Student: The target is the RNAP delta factor from Clostridiales Family XVII. Incertae Sedis. Its site is a mostly helical surface, bordered by strand residues and an acidic loop.

The target sequence is: MQVTDAAYEVLKEHGQPMEVQDLLDETLRKLGQDREARQVARIYTEINLDVRFQYRGNSMWGLKEWLPKSVAKGSTGRSGGYDDEENGDVEEDEG

The starting binder, a nanobody, is: QVQLQESGGGLVQAGGSLRLSCAASGNISSIVSMGWYRQAPGKEREFVAAITRYGYIVYADSVKGRFTISRDNAKNTVYLQMNSLKPEDTAVYYCASNLGRYWGQGTQVTVSS

Folding the sequences together gives this model.
């Protein structure tokens, strides 16, 4: 099981945004891995690279699929440099 | 393509302090974490600390309470403030982005007793 798939399932099971420490701890538990600093850093870095995850501010993380369509468009540039595609189902074309 | 440039290493007595810097250039938007690793003679490279895009910080247990990582986003630079240095902190310190996708050249830190 990839670490980001485990983190995705943790958030899906939780049903709402989680504080990063809790998300990382539950992800490690689901993977059956010890809380080592390098593994914590790895999981968090991979979460940041994965488009399914959305930073919500104040150390909270959620799934991009939870964003309302209008919020996802109103808060981002479609070409923005991060996750902007937010990729709810609101169209932003081309690009 | 990311380039990382370290600075700030040197020789210091036990109990002393040093501040390392790592400036990133190139494809900055691809960087989601920056951090430090170290390798002492005859030992494996080990994780020291990392800071992520949104400010989450992780330290290895051996340096907690003594080292502080920080970031200046305007300069794309990460710092490692190393206090209460011990001879066992002697190593080459490497800056890395995204957990070693890109590495700096390393800077020597030597702590004399």
């Amino acid at each position: 099981m990839q670490v980001t798939d485990a983190a995705y399932e943790v958030l899906k099971e939780h049903g709402q945004p989680m504080e990063v420490q809790d998300l990382l701890d539950e992800t490690l538990r689901k993977l059956g891995q010890d809380r080592e600093a390098r593994q914590v850093a790895r999981i968090y870095t991979e979460i940041n690279l994965d488009v399914r995850f959305q930073y919500r501010g104040n150390s909270m993380w959620g799934l991009k699929e939870w964003l309302p369509k209008s919020v996802a468009k109103g808060s981002t540039g479609r070409s923005g440099g991060y996750d902007d595609e937010e990729n709810g189902d609101v169209e932003e074309d081309e690009g | 393509q990311v380039q990382l440039q370290e600075s700030g290493g040197g020789l210091v007595q036990a109990g002393g302090s040093l501040r390392l810097s790592c400036a990133a250039s190139g494809n900055i938007s691809s960087i989601v974490s920056m951090g430090w690793y170290r390798q002492a003679p005859g030992k494996e490279r080990e994780f020291v600390a990392a800071i992520t895009r949104y400010g989450y910080i992780v330290y290895a247990d051996s340096v907690k309470g003594r080292f502080t990582i920080s970031r200046d986003n305007a300069k794309n630079t990460v710092y490692l403030q190393m206090n209460s240095l011990k001879p066992e902190d002697t190593a080459v310190y490497y800056c890395a982005s995204n957990l070693g996708r890109y590495w700096g050249q390393g800077t020597q830190v030597t702590v004399s007793s």

Tutor: Every change in binding we discuss, like every structure, is computed rather than measured. Numbering runs sequentially along each chain, without an antibody scheme.

Student: The binder's L99, in CDR3, rests against target A41, R42 and T45. How would you characterise the effect of L to I at position 99?

Tutor: Very unfavourable: predicted binding suffers greatly, and no reliable pose emerges. Isoleucine branches closer to the backbone, which may fit poorly against this helix.

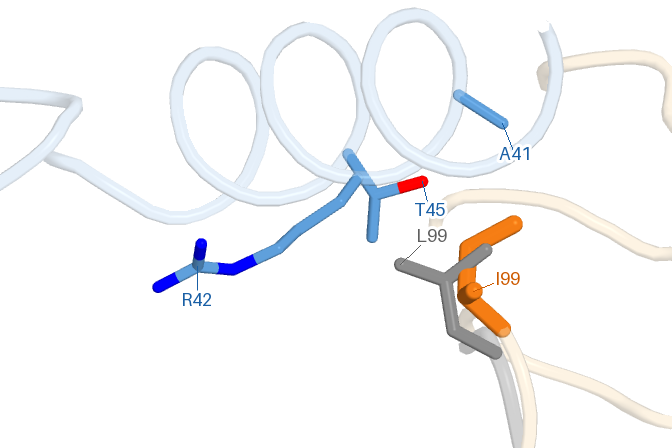
L to I at position 99 is overlaid on the earlier pose, with the old side chain gray, the new one orange and target A41, R42 and T45 blue. Throughout, dashed lines are the polar contacts of just the one model drawn; the text goes by what most predictions agree on, which may be fewer bonds.

Student: In CDR2, T52 contacts target Y44, while Y59 grazes target A37. With T to S at position 52 and Y to L at position 59, would binding suffer?

Tutor: Yes, it is predicted to suffer. The candidate cannot be placed with confidence, so contacts offer no explanation, and neither substitution can be blamed alone.

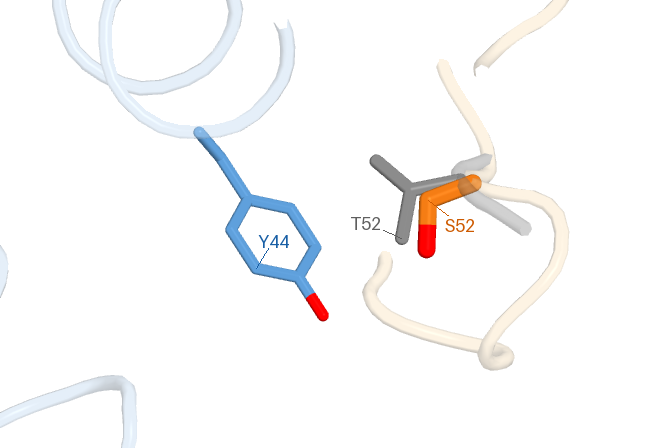
T to S at position 52 is overlaid on the earlier pose beside target Y44.

Student: S33, in CDR1, hydrogen-bonds to target T45, and the binder's V58 lies against target A37, V40 and A41. Is binding preserved with S to Q at position 33 and V to L at position 58?

Tutor: No, predicted binding is sharply reduced, with no dependable pose. Both side chains grow, so either might crowd the helix.

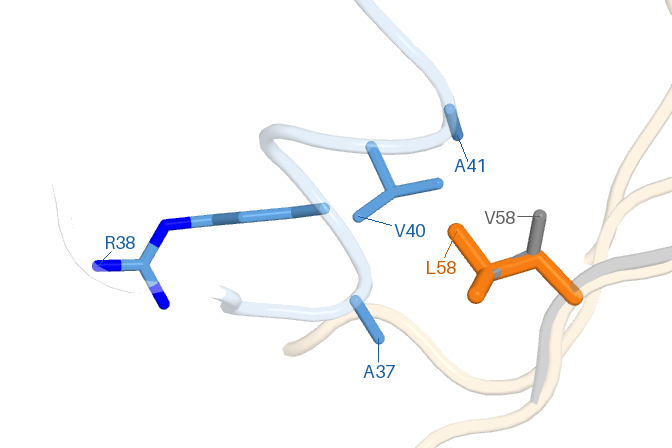
V to L at position 58 is overlaid on the earlier pose near target A37, R38, V40 and A41.

Student: Back to L99, against target A41, R42 and T45. Is it true, as my colleague thinks, that L to M at position 99 weakens binding?

Tutor: No, it is predicted to bind more strongly, and becomes the working design. M99 keeps those contacts and adds target R38. Its flexible, unbranched chain probably follows the helix surface better than leucine or isoleucine.

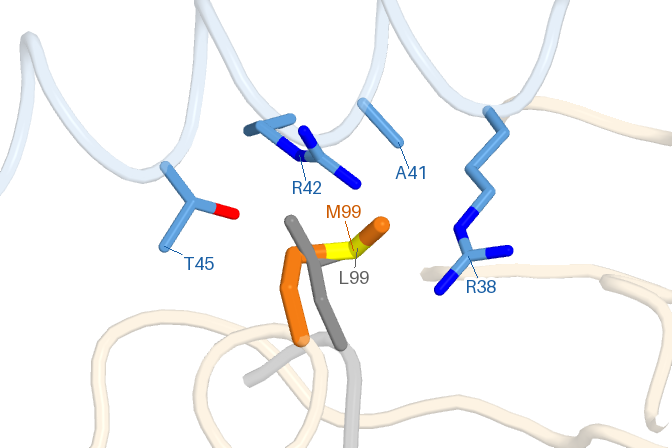
L to M at position 99 is shown with target R38, A41, R42 and T45.

Student: The binder's Y56 touches target V20, Q21, L24 and Y44. What is the effect of Y to F at position 56?

Tutor: Favourable: predicted binding improves, and the substitution is kept. F56 trades target Q21 for V40, and the binder's R53 gains a backbone hydrogen bond to target Y44. A ring without a hydroxyl plausibly suits this largely hydrophobic patch.

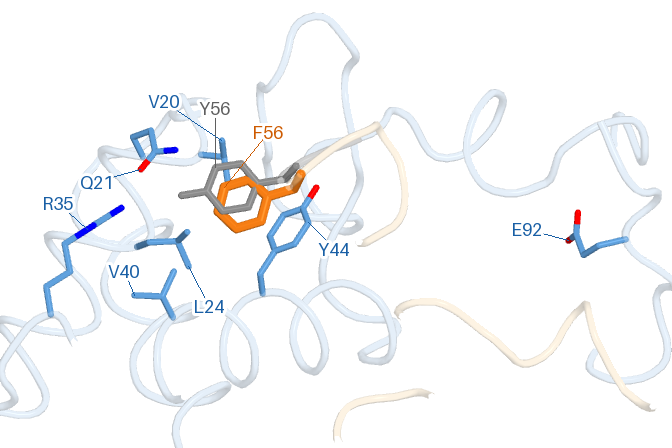
Y to F at position 56 is shown with target V20, Q21, L24, V40 and Y44.

Student: Neither G55 nor R101 of the binder has a steady target contact. With G to N at position 55 and R to D at position 101, would binding suffer?

Tutor: No, it is expected to improve, and both are carried forward. The pose shifts, N55 just brushes target V90 and E91, and D101 has no lasting partner. These contacts do not explain the gain.

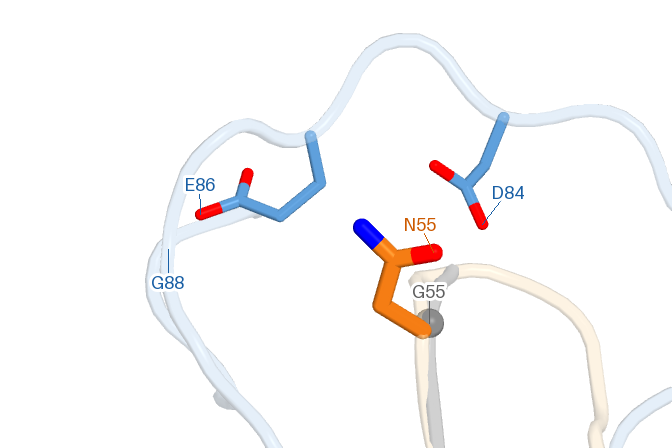
G to N at position 55 appears near target D84, E86 and G88, with the old binder overlaid on the new pose.

Student: The binder's S33 hydrogen-bonds to target T45. Its R53 bonds to target Y44 and G81 and touches N48 and Y82. Is binding preserved with S to Y at position 33 and R to I at position 53?

Tutor: No, it falls steeply in the prediction, leaving no trustworthy pose. Tyrosine may be too bulky beside target T45, and isoleucine lacks arginine's polar reach, but their effects cannot be separated.

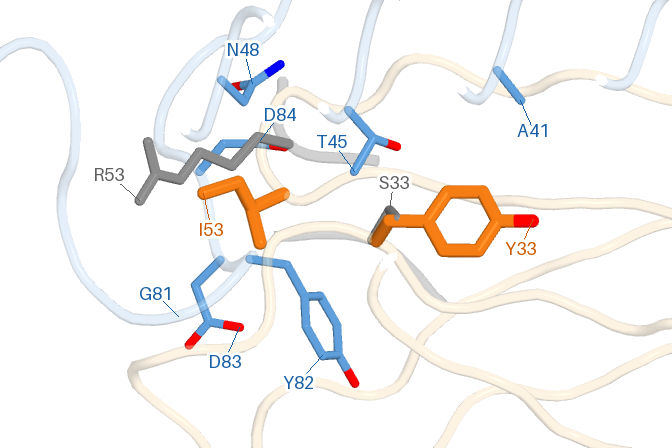
R to I at position 53 and S to Y at position 33 are overlaid on the earlier pose near target T45, N48, G81 and Y82.

Student: The binder's S29 shares a backbone hydrogen bond with target G81, and M99 covers target R38, A41, R42 and T45. My colleague expects poorer binding from S to K at position 29 with M to Y at position 99. Do you agree?

Tutor: Yes, predicted binding is far poorer. K29 has no steady contact, and Y99 retains only target R38 and R42. The rigid ring may fail to settle against the helix, though the lysine could also contribute.

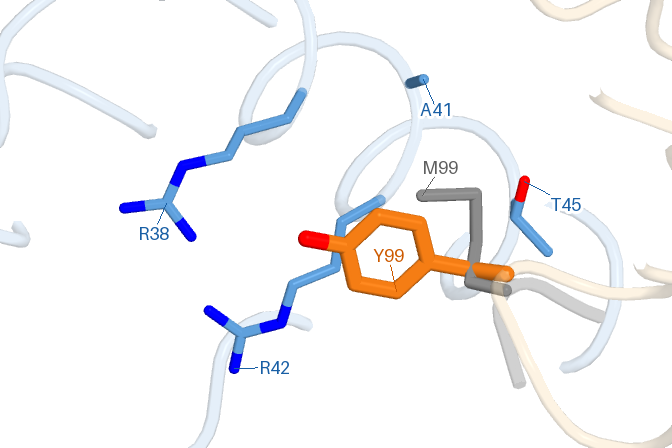
M to Y at position 99 is shown with target R38, A41, R42 and T45.

Student: The binder's Y54 meets target Y55, W61 and E86, while F56 meets target V20, L24, V40, Y44 and E92. Characterise Y to E at position 54 with F to Y at position 56.

Tutor: Unfavourable: modelled binding suffers. In a shifted pose, E54 hydrogen-bonds to target Y44 and N48 but leaves W61, Y56 bonds to target Q21, and the binder's R53 loses its backbone bond to target Y44. The new polar contacts apparently fail to repay what is lost.

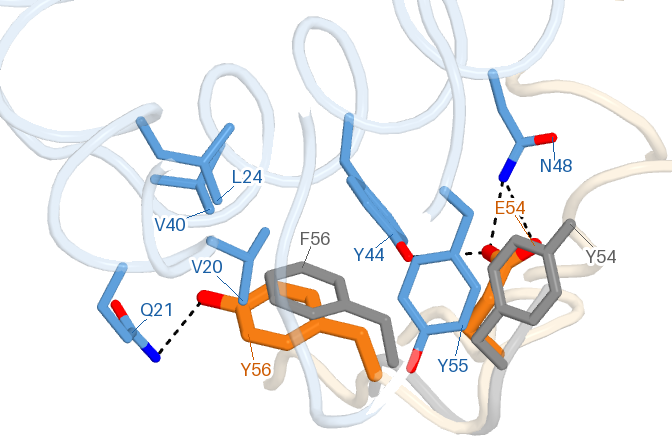
F to Y at position 56 and Y to E at position 54 are shown with target Q21, Y44, N48 and Y55.

Student: The binder's S33 bonds to target T45, and T52 leans on target Y44. With S to T at position 33 and T to A at position 52, would binding suffer?

Tutor: No, predicted binding improves, and both join the working design. Each keeps its contacts, and the binder's N98 now touches target T45. Threonine retains a hydroxyl while alanine takes less room, so together they may seat the binder more snugly.

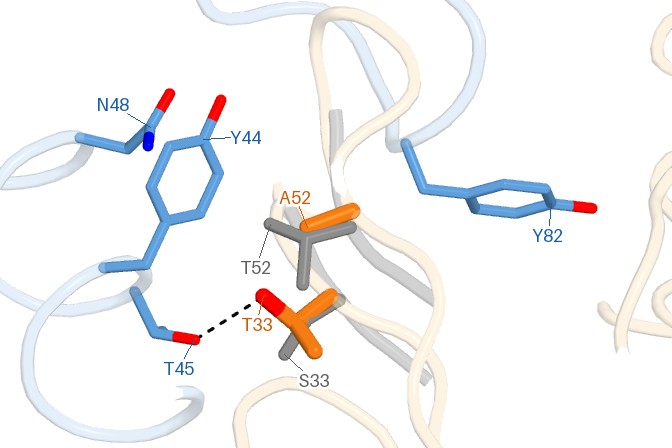
T to A at position 52 and S to T at position 33 are shown with target Y44, T45, N48 and Y82.

Student: The binder's S29 now grazes target G81, while R53 bonds to target Y44 and G81 and touches Y82. Is binding preserved with S to L at position 29 and R to E at position 53?

Tutor: Yes, essentially preserved in the prediction, so the working design stays. The pose shifts, L29 has no steady partner, and E53 keeps only its backbone bond to target Y44. That suggests the arginine side chain is dispensable.

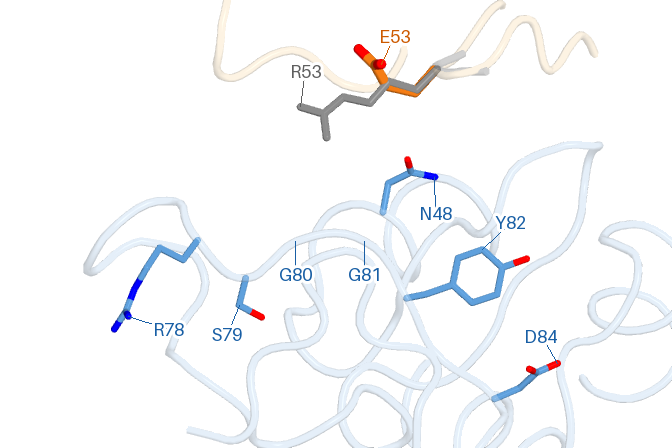
R to E at position 53 is shown with target N48, R78, G81 and Y82.

Student: R53 has those same partners, and the binder's V58 touches target A37. Does R to Y at position 53 with V to K at position 58 weaken binding, as my colleague suspects?

Tutor: Yes, the predicted loss is large, and no convincing pose appears. Lysine may put a long, charged chain where a small hydrophobic one fits, although the tyrosine could also be responsible.

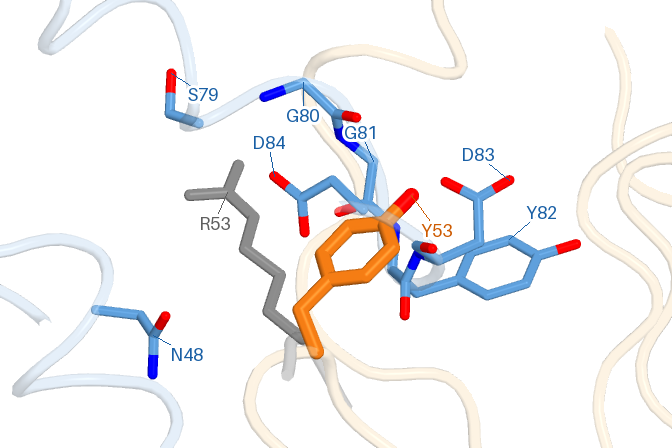
R to Y at position 53 is overlaid on the earlier pose near target N48, G81 and Y82.

Student: In CDR1, I31 lies against target Y82, and their backbones share a hydrogen bond. What is the effect of I to H at position 31?

Tutor: Unfavourable: computed binding weakens. The pose shifts, H31 has no stable contact, and the binder's V32 loses target T45, N48 and L49. Isoleucine's hydrophobic packing probably helps hold this loop in place.

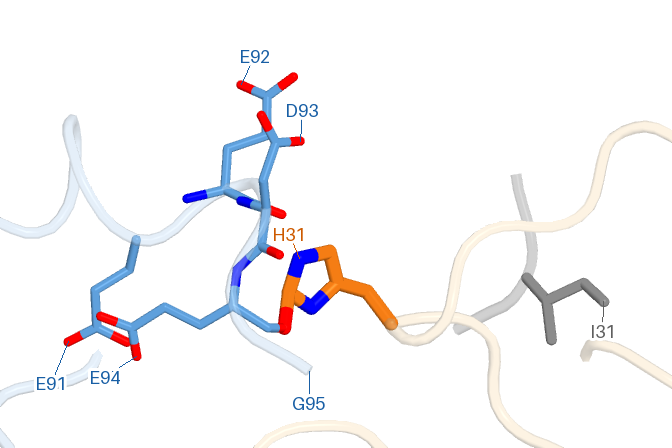
I to H at position 31 appears near target E91 through G95, with the old binder overlaid on the new pose.

Student: Besides I31 on target Y82, the binder has Y54 on target Y55, W61 and E85. With I to S at position 31 and Y to V at position 54, would binding suffer?

Tutor: Yes, severely, by the prediction. The pose moves, S31 loses contact, V54 reaches only target Y55, and the binder's R53 loses its backbone bond to target Y44. Both smaller side chains may leave aromatic target surfaces uncovered.

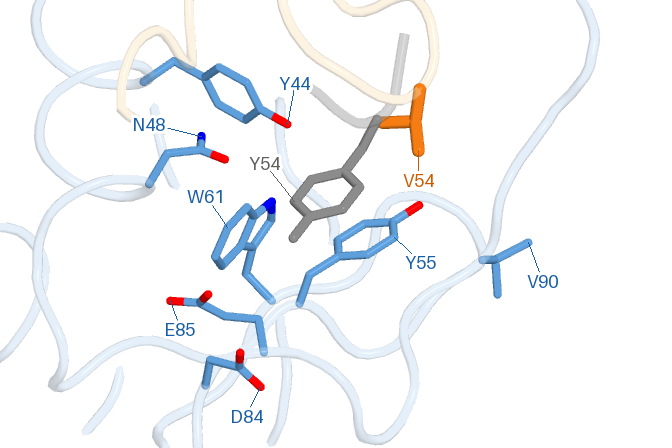
Y to V at position 54 is shown with target Y44, Y55, W61 and E85.

Student: Starting again from Y54 on target Y55, W61 and E85, is binding preserved with Y to H at position 54?

Tutor: Yes, predicted binding is essentially preserved, and the working design is unchanged. H54 keeps target Y55 and W61, though not E85, suggesting that another flat ring can serve here.

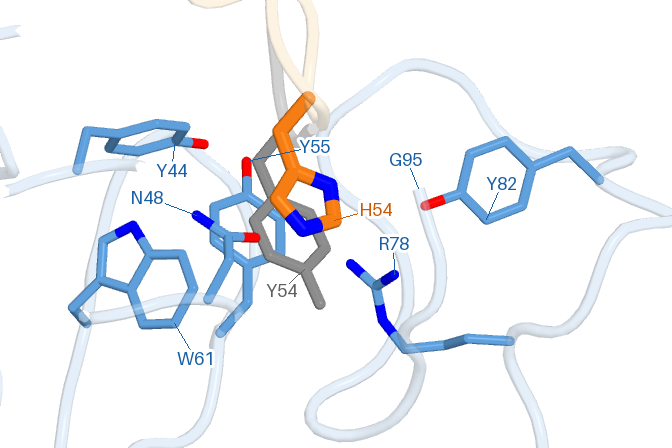
Y to H at position 54 is shown with target Y44, N48, Y55 and W61.

Student: The binder's T33 bonds to target T45, and Y54 sits as before. My colleague thinks T to S at position 33 with Y to H at position 54 binds more poorly. What is your opinion?

Tutor: Predicted binding is comparable, and neither is adopted. S33 keeps the hydrogen bond, and H54 touches target Y55, W61 and E85. Either small hydroxyl residue seems acceptable at position 33.

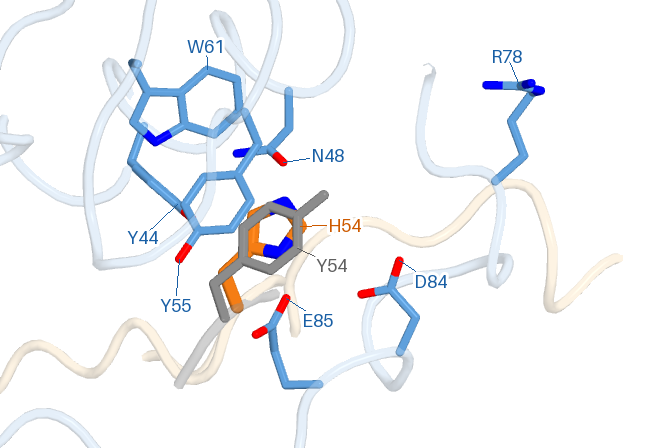
Y to H at position 54 is shown with target Y55, W61 and E85.

Student: The binder's S29 only skims target G81. Characterise S to H at position 29.

Tutor: Neutral: predicted binding is about the same, so serine stays. The pose shifts and H29 finds no steady partner, which fits a peripheral position.

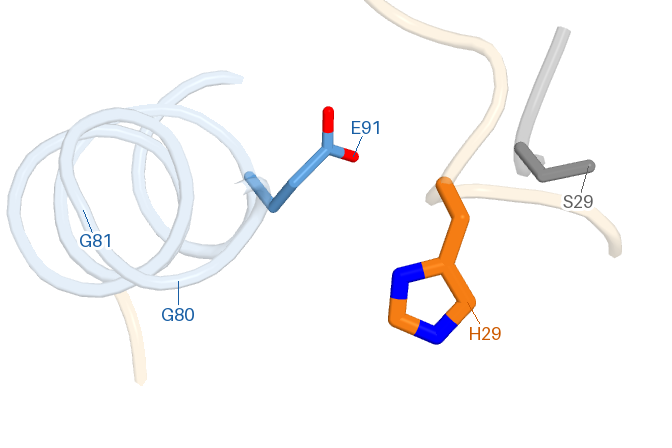
S to H at position 29 is shown with target G80, G81 and E91.

Student: Which design is best overall?

Tutor: The working design, with this sequence: QVQLQESGGGLVQAGGSLRLSCAASGNISSIVTMGWYRQAPGKEREFVAAIARYNFIVYADSVKGRFTISRDNAKNTVYLQMNSLKPEDTAVYYCASNMGDYWGQGTQVTVSS

It carries T33, A52, N55, F56, M99 and D101, and is predicted to bind far better than the start, through a confidently modelled interface.

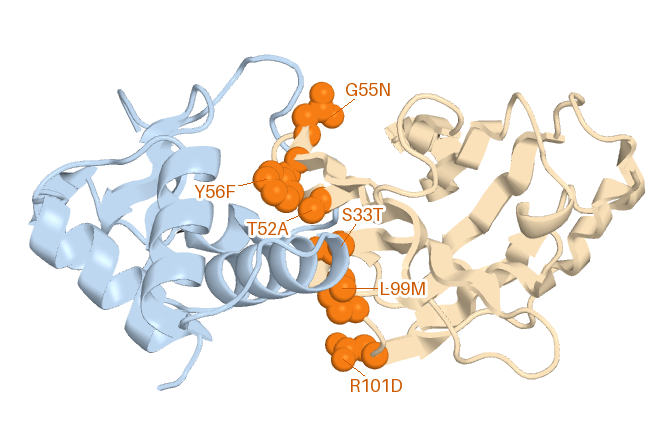
The whole final complex shows the target in pale blue and the binder in pale orange, with side chains that differ from the start as orange spheres.

Student: What does this target want from a binder?

Tutor: The predictions favor flexible methionine at position 99 along the target helix from R38 to T45, phenylalanine at 56 against target V20, L24, V40 and Y44, and a ring at 54 beside target Y55 and W61. They favor a small hydroxyl residue at 33 for target T45, and isoleucine at 31 against target Y82, which the binder's framework also contacts. Compact alanine at 52 and valine at 58 fit, though neither is tested alone, and N55 and D101 help as a pair for unclear reasons. Position 29 looks more tolerant.

The predictions argue against isoleucine at 99 and histidine at 31. Less certainly, because the evidence comes from paired substitutions, they discourage bulk at 33 or 58, tyrosine at 99, and giving up the ring at 54.